# Reshaping a nanobody's interface with SdhE

A histidine on a short strand, beside a patch of leucines and methionines, is the landmark of this site on SdhE, an FAD assembly factor from Hyphomicrobiales. The structures and binding effects described here were all predicted by computation, with no experimental measurements behind them.

Target: MNSQDVRLKRAYYRACHRGTKEMDWMLGRFAGAALETMNHDDLTTFEELIALPEPLIDAMLKGAAHADGSMADMIARIRRHHGMDTPTA

Starting nanobody: DVQLVESGGGLVQPGGSLRLSCAASESSLSANHIAWYRQGPGEQRELVAVITLGGSKFYADSVKGRFTISRDNAKNMVYLLMSNLRPEDTAVYYCNRIDGRPWGQGTQVTVSS

Modelled complex:
């Protein structure tokens, strides 16, 4: 098993096992749809995201906190996947 | 439980700047994700900024572009540099681990002409 396959399997497992049904769904459904098409940088960003504390991830998904750079783009992708987009003011 | 101590608050005019400091009594500050929160009069405590173990930074929309969180691991300190302060930034500011307890006394920031 190559290192890319190991990374993908670990990331998918972690996305699906967040400890609440809502977070399992939010991250697991997105990972199932997007993970295998991510380039190296996207996968690295997603791995960083799922390693963050749950309250922070929840805050970012709800729009109460904002990341910069590629993390902001990743959060936006997850929100769009679930139809949670909010117009900017 | 690790209690963090906030300092650096004060009275400042609109447009002014302050740097808040967050200190711990032990080295565990560098081993934790640290957040600043604030609570205005009659309001609930709200998240302001986060710095992770890896150094990634996150901000509430209301302070993005004006506040900067930073960490100095050698000094076991986390800072919040607040620039271009507005009256609505008036609050007691707290630092803590993201799900941590207990809360410290906080440091008062008052933005008023």
């Amino acid at each position: 098993m190559n290192s890319q396959d190991v990374r993908l399997k670990r990331a998918y497992y972690r996305a699906c096992h967040r400890g609440t049904k809502e977070m399992d769904w939010m991250l697991g459904r997105f990972a199932g749809a997007a993970l295998e098409t991510m380039n190296h940088d996207d996968l690295t960003t997603f791995e960083e995201l799922i390693a963050l504390p749950e309250p922070l991830i929840d805050a970012m998904l709800k729009g109460a906190a904002h990341a910069d750079g590629s993390m902001a783009d990743m959060i936006a992708r997850i929100r769009r996947h679930h139809g949670m987009d909010t117009p900017t003011a | 439980d690790v209690q963090l101590v906030e300092s650096g608050g004060g009275l400042v005019q609109p447009g002014g700047s302050l740097r808040l400091s967050c200190a711990a009594s032990e080295s565990s500050l560098s081993a934790n994700h640290i957040a600043w929160y604030r609570q205005g009069p009659g309001e609930q405590r709200e998240l302001v900024a986060v710095i992770t173990l890896g150094g990634s930074k996150f901000y509430a929309d209301s302070v993005k572009g004006r506040f900067t969180i930073s960490r100095d691991n050698a000094k076991n300190m986390v800072y919040l540099l607040m620039s271009n302060l507005r009256p609505e930034d008036t609050a007691v500011y707290y630092c803590n681990r993201i799900d941590g307890r207990p809360w410290g006394q906080g440091t008062q920031v008052t933005v008023s002409s």

Numbering runs sequentially along each chain, without an antibody scheme. Every change was made in the nanobody, and each mutant was built on and compared with the baseline, the best design up to that point.

## CDR2 and the hydrophobic patch

Phe58Trp + Ile98Met scored below the baseline. In CDR2, Phe58 had covered the target's Leu52, Leu56, Met60, Ala67 and Met71, while Ile98 in CDR3 rested on target Pro53. The mutant could not be placed reliably. Tryptophan may have been too bulky, but either change could have been responsible.

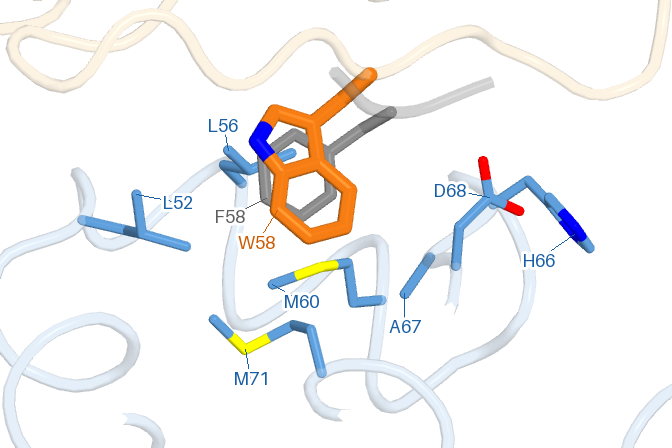
Phe58Trp near target Leu52, Leu56, Met60 and Ala67, with the old side chain gray, the new one orange and target residues blue. Throughout, dashed lines are the polar contacts of just the one model drawn; a bond that most other predictions lack is treated as absent in the text.

Tyr59Thr + Asp99Trp also came in below the baseline. Tyr59 had formed a backbone hydrogen bond with target His66, and Asp99 in CDR3 had no stable partner. Threonine could in principle make the same bond, but no dependable binding mode emerged to show whether it did.

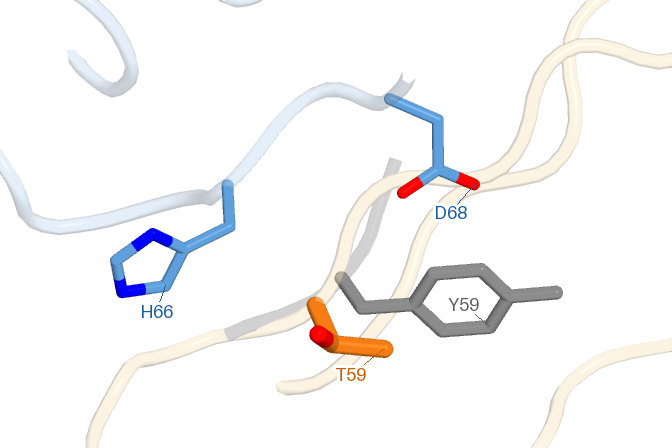
Tyr59Thr beside target His66 and Asp68.

With Tyr59Leu + Asp99Met, the design again scored below the baseline, and its placement was uncertain. Both this pair and the previous one removed the tyrosine and made position 99 hydrophobic, so the two effects could not be separated.

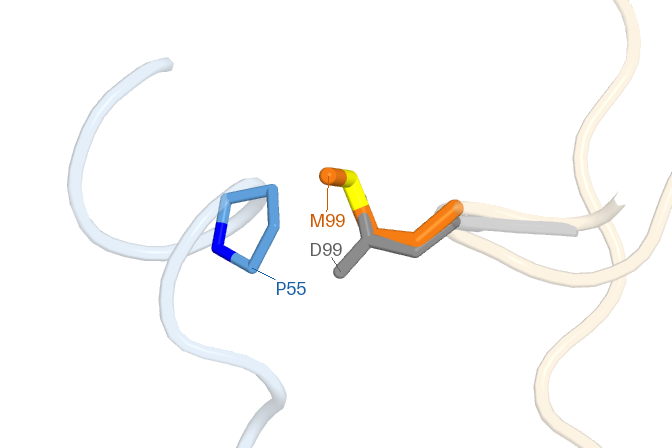
Asp99Met near target Pro55, with the mutant overlaid on the earlier design's pose.

Gly54Ser + Phe58Ile scored far above the baseline and replaced it. Where glycine had made no lasting contact, Ser54 hydrogen-bonded to target Glu48. The smaller Ile58 kept the target's Leu56, Met60 and Ala67 but let go of Leu52 and Met71. Elsewhere, nanobody Thr52 bonded to Glu48, His33 met target Leu52, and Lys57 paired its backbone with that of target Asp68. The pair may have let CDR2 seat more closely.

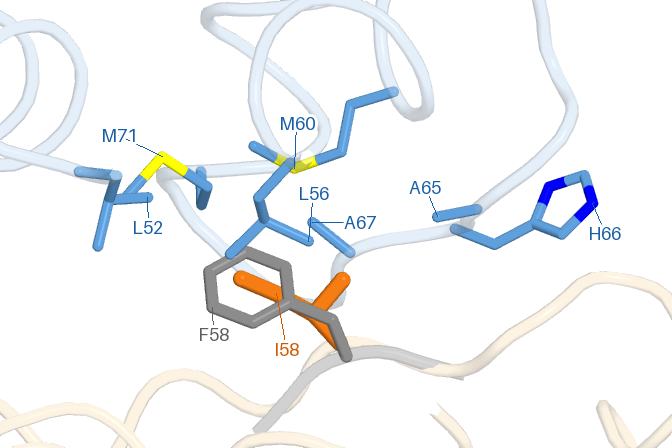
Phe58Ile among target Leu52, Leu56, Met60, Ala67 and Met71.

## The surrounding loop positions

Ser56Gly scored level with the baseline and was not kept. This CDR2 serine had only grazed the target's Glu48, Asp68 and Met71, and glycine still brushed Asp68, so there was probably little to lose.

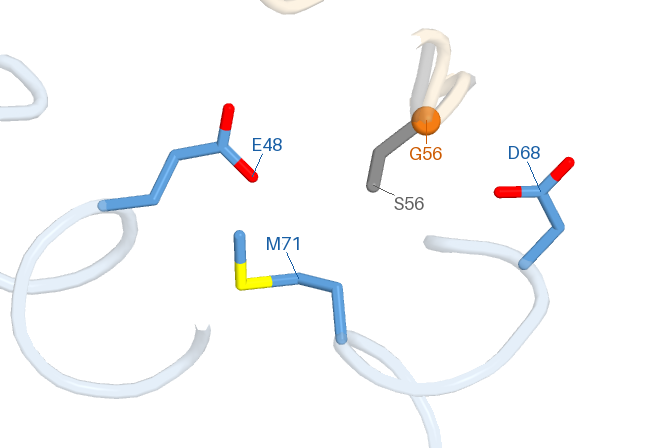
Ser56Gly near target Glu48, Asp68 and Met71.

Leu53Ile + Asp99Arg came out above the baseline, and both changes were carried forward. Position 53 skimmed target Glu48 before and after. Asp99 had hardly reached target Pro53, whereas Arg99 lay against it and hydrogen-bonded to the backbone of target Ala51 and Leu52. Arginine's long reach and hydrogen-bond donors suit backbone carbonyls, making it the likelier contributor, though it was not tested alone.

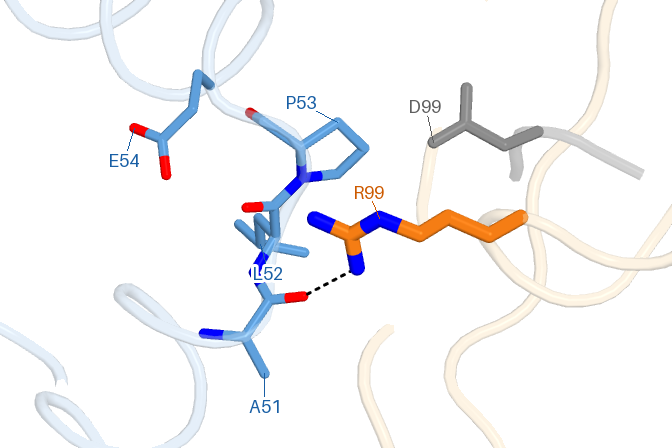
Asp99Arg beside target Ala51, Leu52 and Pro53.

Ile34Leu, in CDR1, scored about even with the baseline and was set aside. Neither side chain made sustained contact with SdhE.

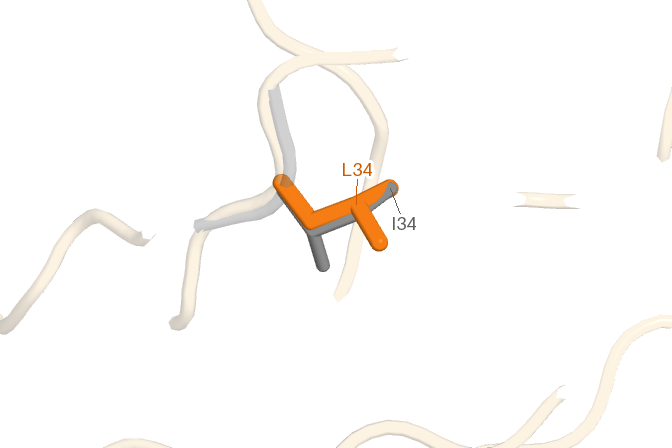
Ile34Leu, with no target residue close enough to draw.

## CDR2 from the glutamate to the strand

Thr52Ile + Ile58Val fell below the baseline. Ile52 traded the threonine's hydrogen bond with target Glu48 for packing on target Leu52. Val58 held the isoleucine's partners and added target Ala65, and nanobody Val50 reached target Leu56. However, the nanobody lost its contacts from His33 to Glu48, Leu47 to Leu56, and Arg99 to the Ala51 backbone. The new packing apparently did not cover those losses.

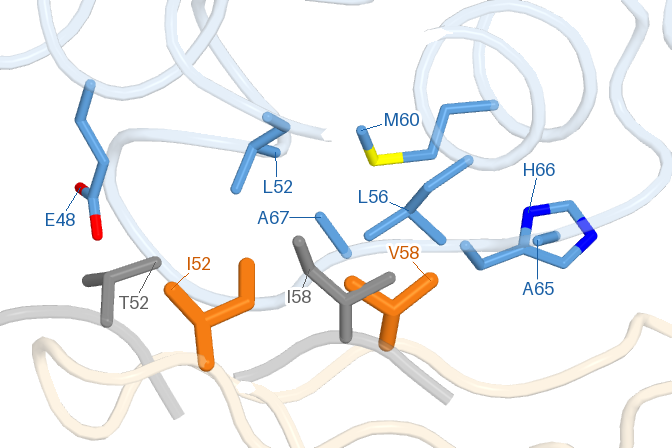
Thr52Ile and Ile58Val with target Glu48, Leu52, Leu56, Met60 and Ala67.

Ser54His put the design below the baseline. Serine had bonded to target Glu48 through both backbone and side chain. Histidine merely leaned on the glutamate, and a new packing contact there from nanobody Thr52 seemingly could not replace the two bonds.

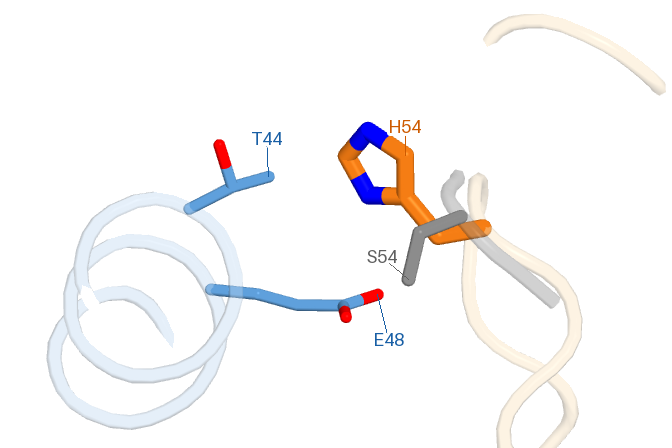
Ser54His beside target Thr44 and Glu48.

Ile58Leu scored far below the baseline. Leucine touched the same target residues, Leu56, Met60 and Ala67, while nanobody Arg99 lost its bond to the target's Leu52 backbone. The contacts hardly explain so large a drop. Moving the side chain's branch point may have altered how the nanobody sat.

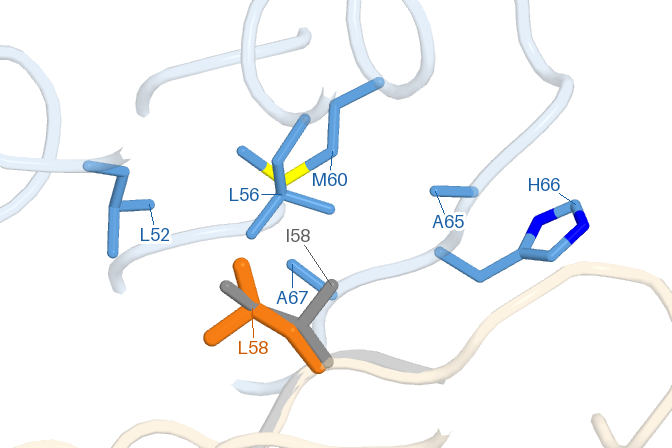
Ile58Leu against target Leu56, Met60 and Ala67.

Thr52Met + Arg99Val ended up below the baseline. Met52 spread over the target's Glu48, Leu52 and Met71 but gave up the hydrogen bond to Glu48. Val99 lost arginine's bonds to the target backbone and scarcely reached Pro53, and nanobody Lys57 stopped packing on target Asp68. Losing polar anchors in both loops is a plausible cause.

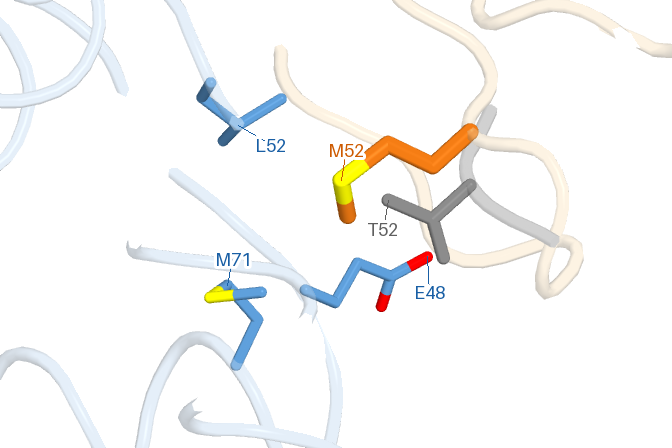
Thr52Met near target Glu48, Leu52 and Met71.

For Ile53Leu + Lys57Glu, the result was below the baseline. Position 53 still just grazed target Glu48. Glu57 preserved the lysine's backbone bonds and packing with target Asp68, but brought a negative charge next to that aspartate. Repulsion is a reasonable explanation, although the return to Leu53 may have contributed.

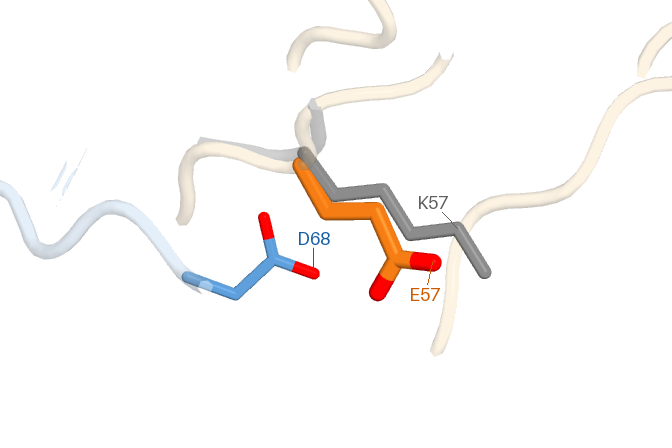
Lys57Glu beside target Asp68.

Ile58Gln + Arg99Met landed far below the baseline. No trustworthy complex was obtained, so the new contacts are unknown. Glutamine offered a polar amide to the target's hydrophobic Leu56, Met60 and Ala67, and methionine could not reproduce arginine's hydrogen bonds. Either might have been costly.

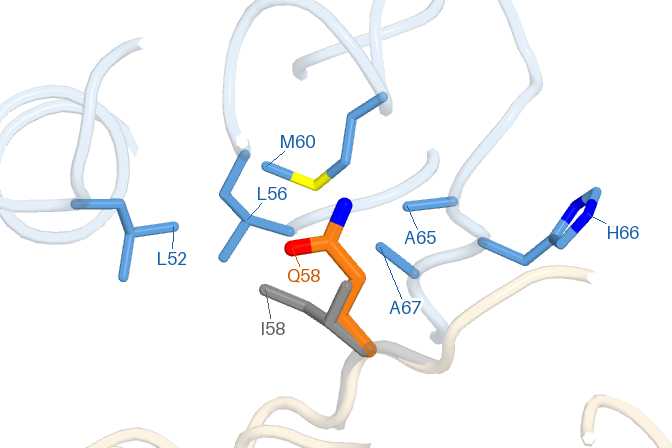
Ile58Gln near target Leu56, Met60 and Ala67, with the mutant overlaid on the earlier design's pose.

Thr52Tyr + Ser54Ile likewise scored far below the baseline, without a convincing placement on SdhE. The pair replaced both small hydroxyl side chains that had bonded to target Glu48 with bulkier ones, which may have crowded the loop as well as removing those bonds.

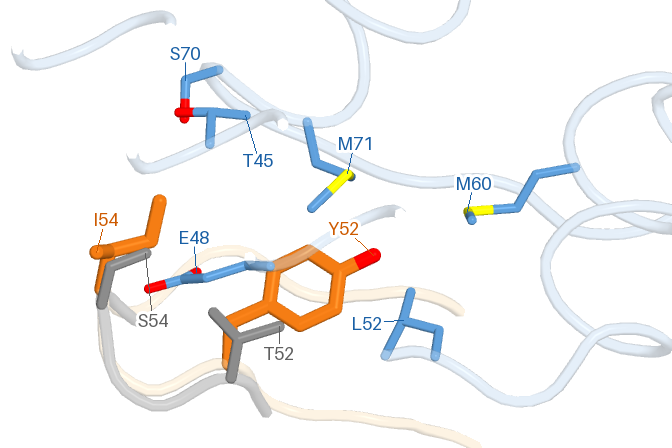
Thr52Tyr and Ser54Ile near target Thr45, Glu48, Leu52 and Met71.

## CDR1 and the rim of the site

His33Phe scored above the baseline and took its place. In the preceding baseline, this CDR1 histidine had packed only on target Glu48, while phenylalanine also covered the target's Ala51 and Leu52. Nanobody Thr52 gained packing on Glu48, Ile53 a backbone bond to it, and Ile58 contact with target Leu52. The nonpolar ring probably suited this stretch better and helped CDR2 settle.

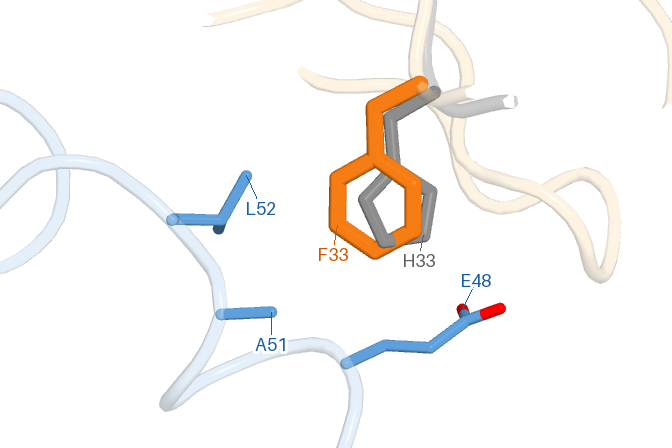
His33Phe against target Glu48, Ala51 and Leu52.

Ser54Tyr scored on a par with the baseline, so serine stayed. Tyrosine lost the side-chain bond to target Glu48 but, unlike histidine, kept the backbone bond. It also packed on Glu48 and target Thr44, which may have made up the difference.

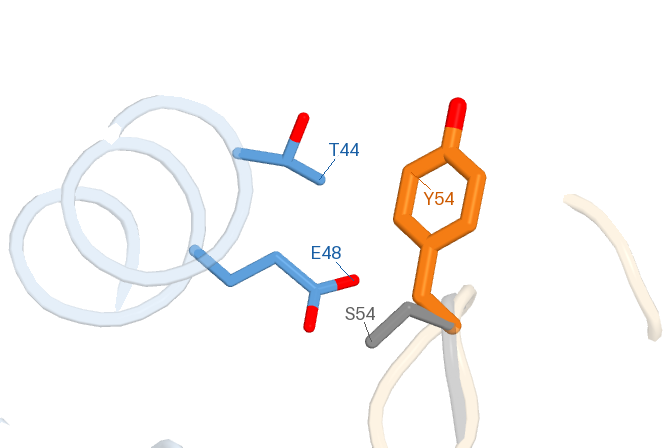
Ser54Tyr beside target Thr44 and Glu48.

Phe33Leu + Ser56Tyr dropped below the baseline. Ser56 had rested on target Met71 alone. Tyr56 added hydrogen bonds to the target's Thr45 and Ser70 and packing on Glu48 and Ser70. Leu33, though, retained only target Leu52, while nanobody Thr52 lost its hold on Glu48 and Leu47 left target Leu56. Gains at the rim evidently did not offset these losses, whichever change caused them.

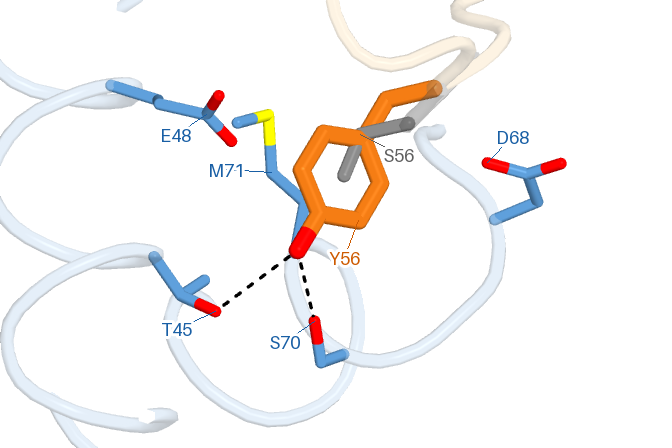
Ser56Tyr among target Thr45, Glu48, Ser70 and Met71.

## What SdhE wants from a binder

The best design combined His33Phe + Leu53Ile + Gly54Ser + Phe58Ile + Asp99Arg. It scored far above the starting nanobody, with a confidently predicted interface.

Final nanobody: DVQLVESGGGLVQPGGSLRLSCAASESSLSANFIAWYRQGPGEQRELVAVITISGSKIYADSVKGRFTISRDNAKNMVYLLMSNLRPEDTAVYYCNRIRGRPWGQGTQVTVSS

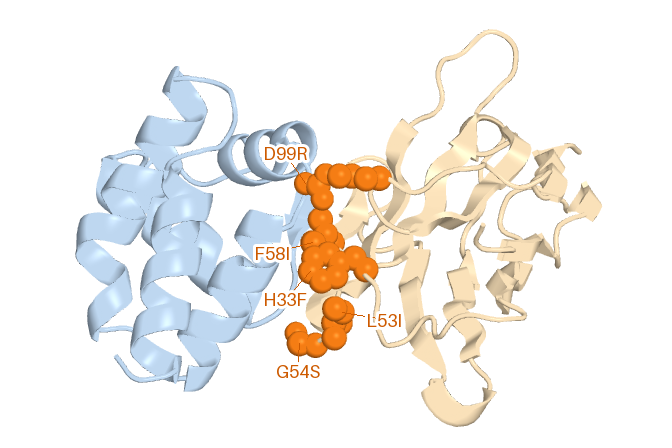
The final complex, with SdhE pale blue, the nanobody pale orange and side chains that differ from the start as orange spheres.

The predictions favor hydrogen-bond donors around target Glu48, supplied by nanobody Thr52, Ser54 and the Ile53 backbone. Tyrosine was tolerated at position 54. On the hydrophobic surface, they favor Ile58 over the target's Leu52, Leu56, Met60 and Ala67, with an aromatic Phe33 covering Ala51 and Leu52.

Along the target's Ala64 to Asp68 stretch, the modelled interface uses backbone bonds from nanobody Lys57, Tyr59 and Asp61. At target Pro53, it uses packing from Ile98 and Arg99, whose long side chain also bonds to the neighboring backbone.

The predictions argue most directly against leucine at nanobody position 58 and histidine at 54. Paired changes also suggest avoiding larger, less polar residues at 52, an acid at 57 and hydrophobic residues at 99. Extra contacts did not improve predicted binding when existing hydrogen bonds to Glu48 were lost along the way.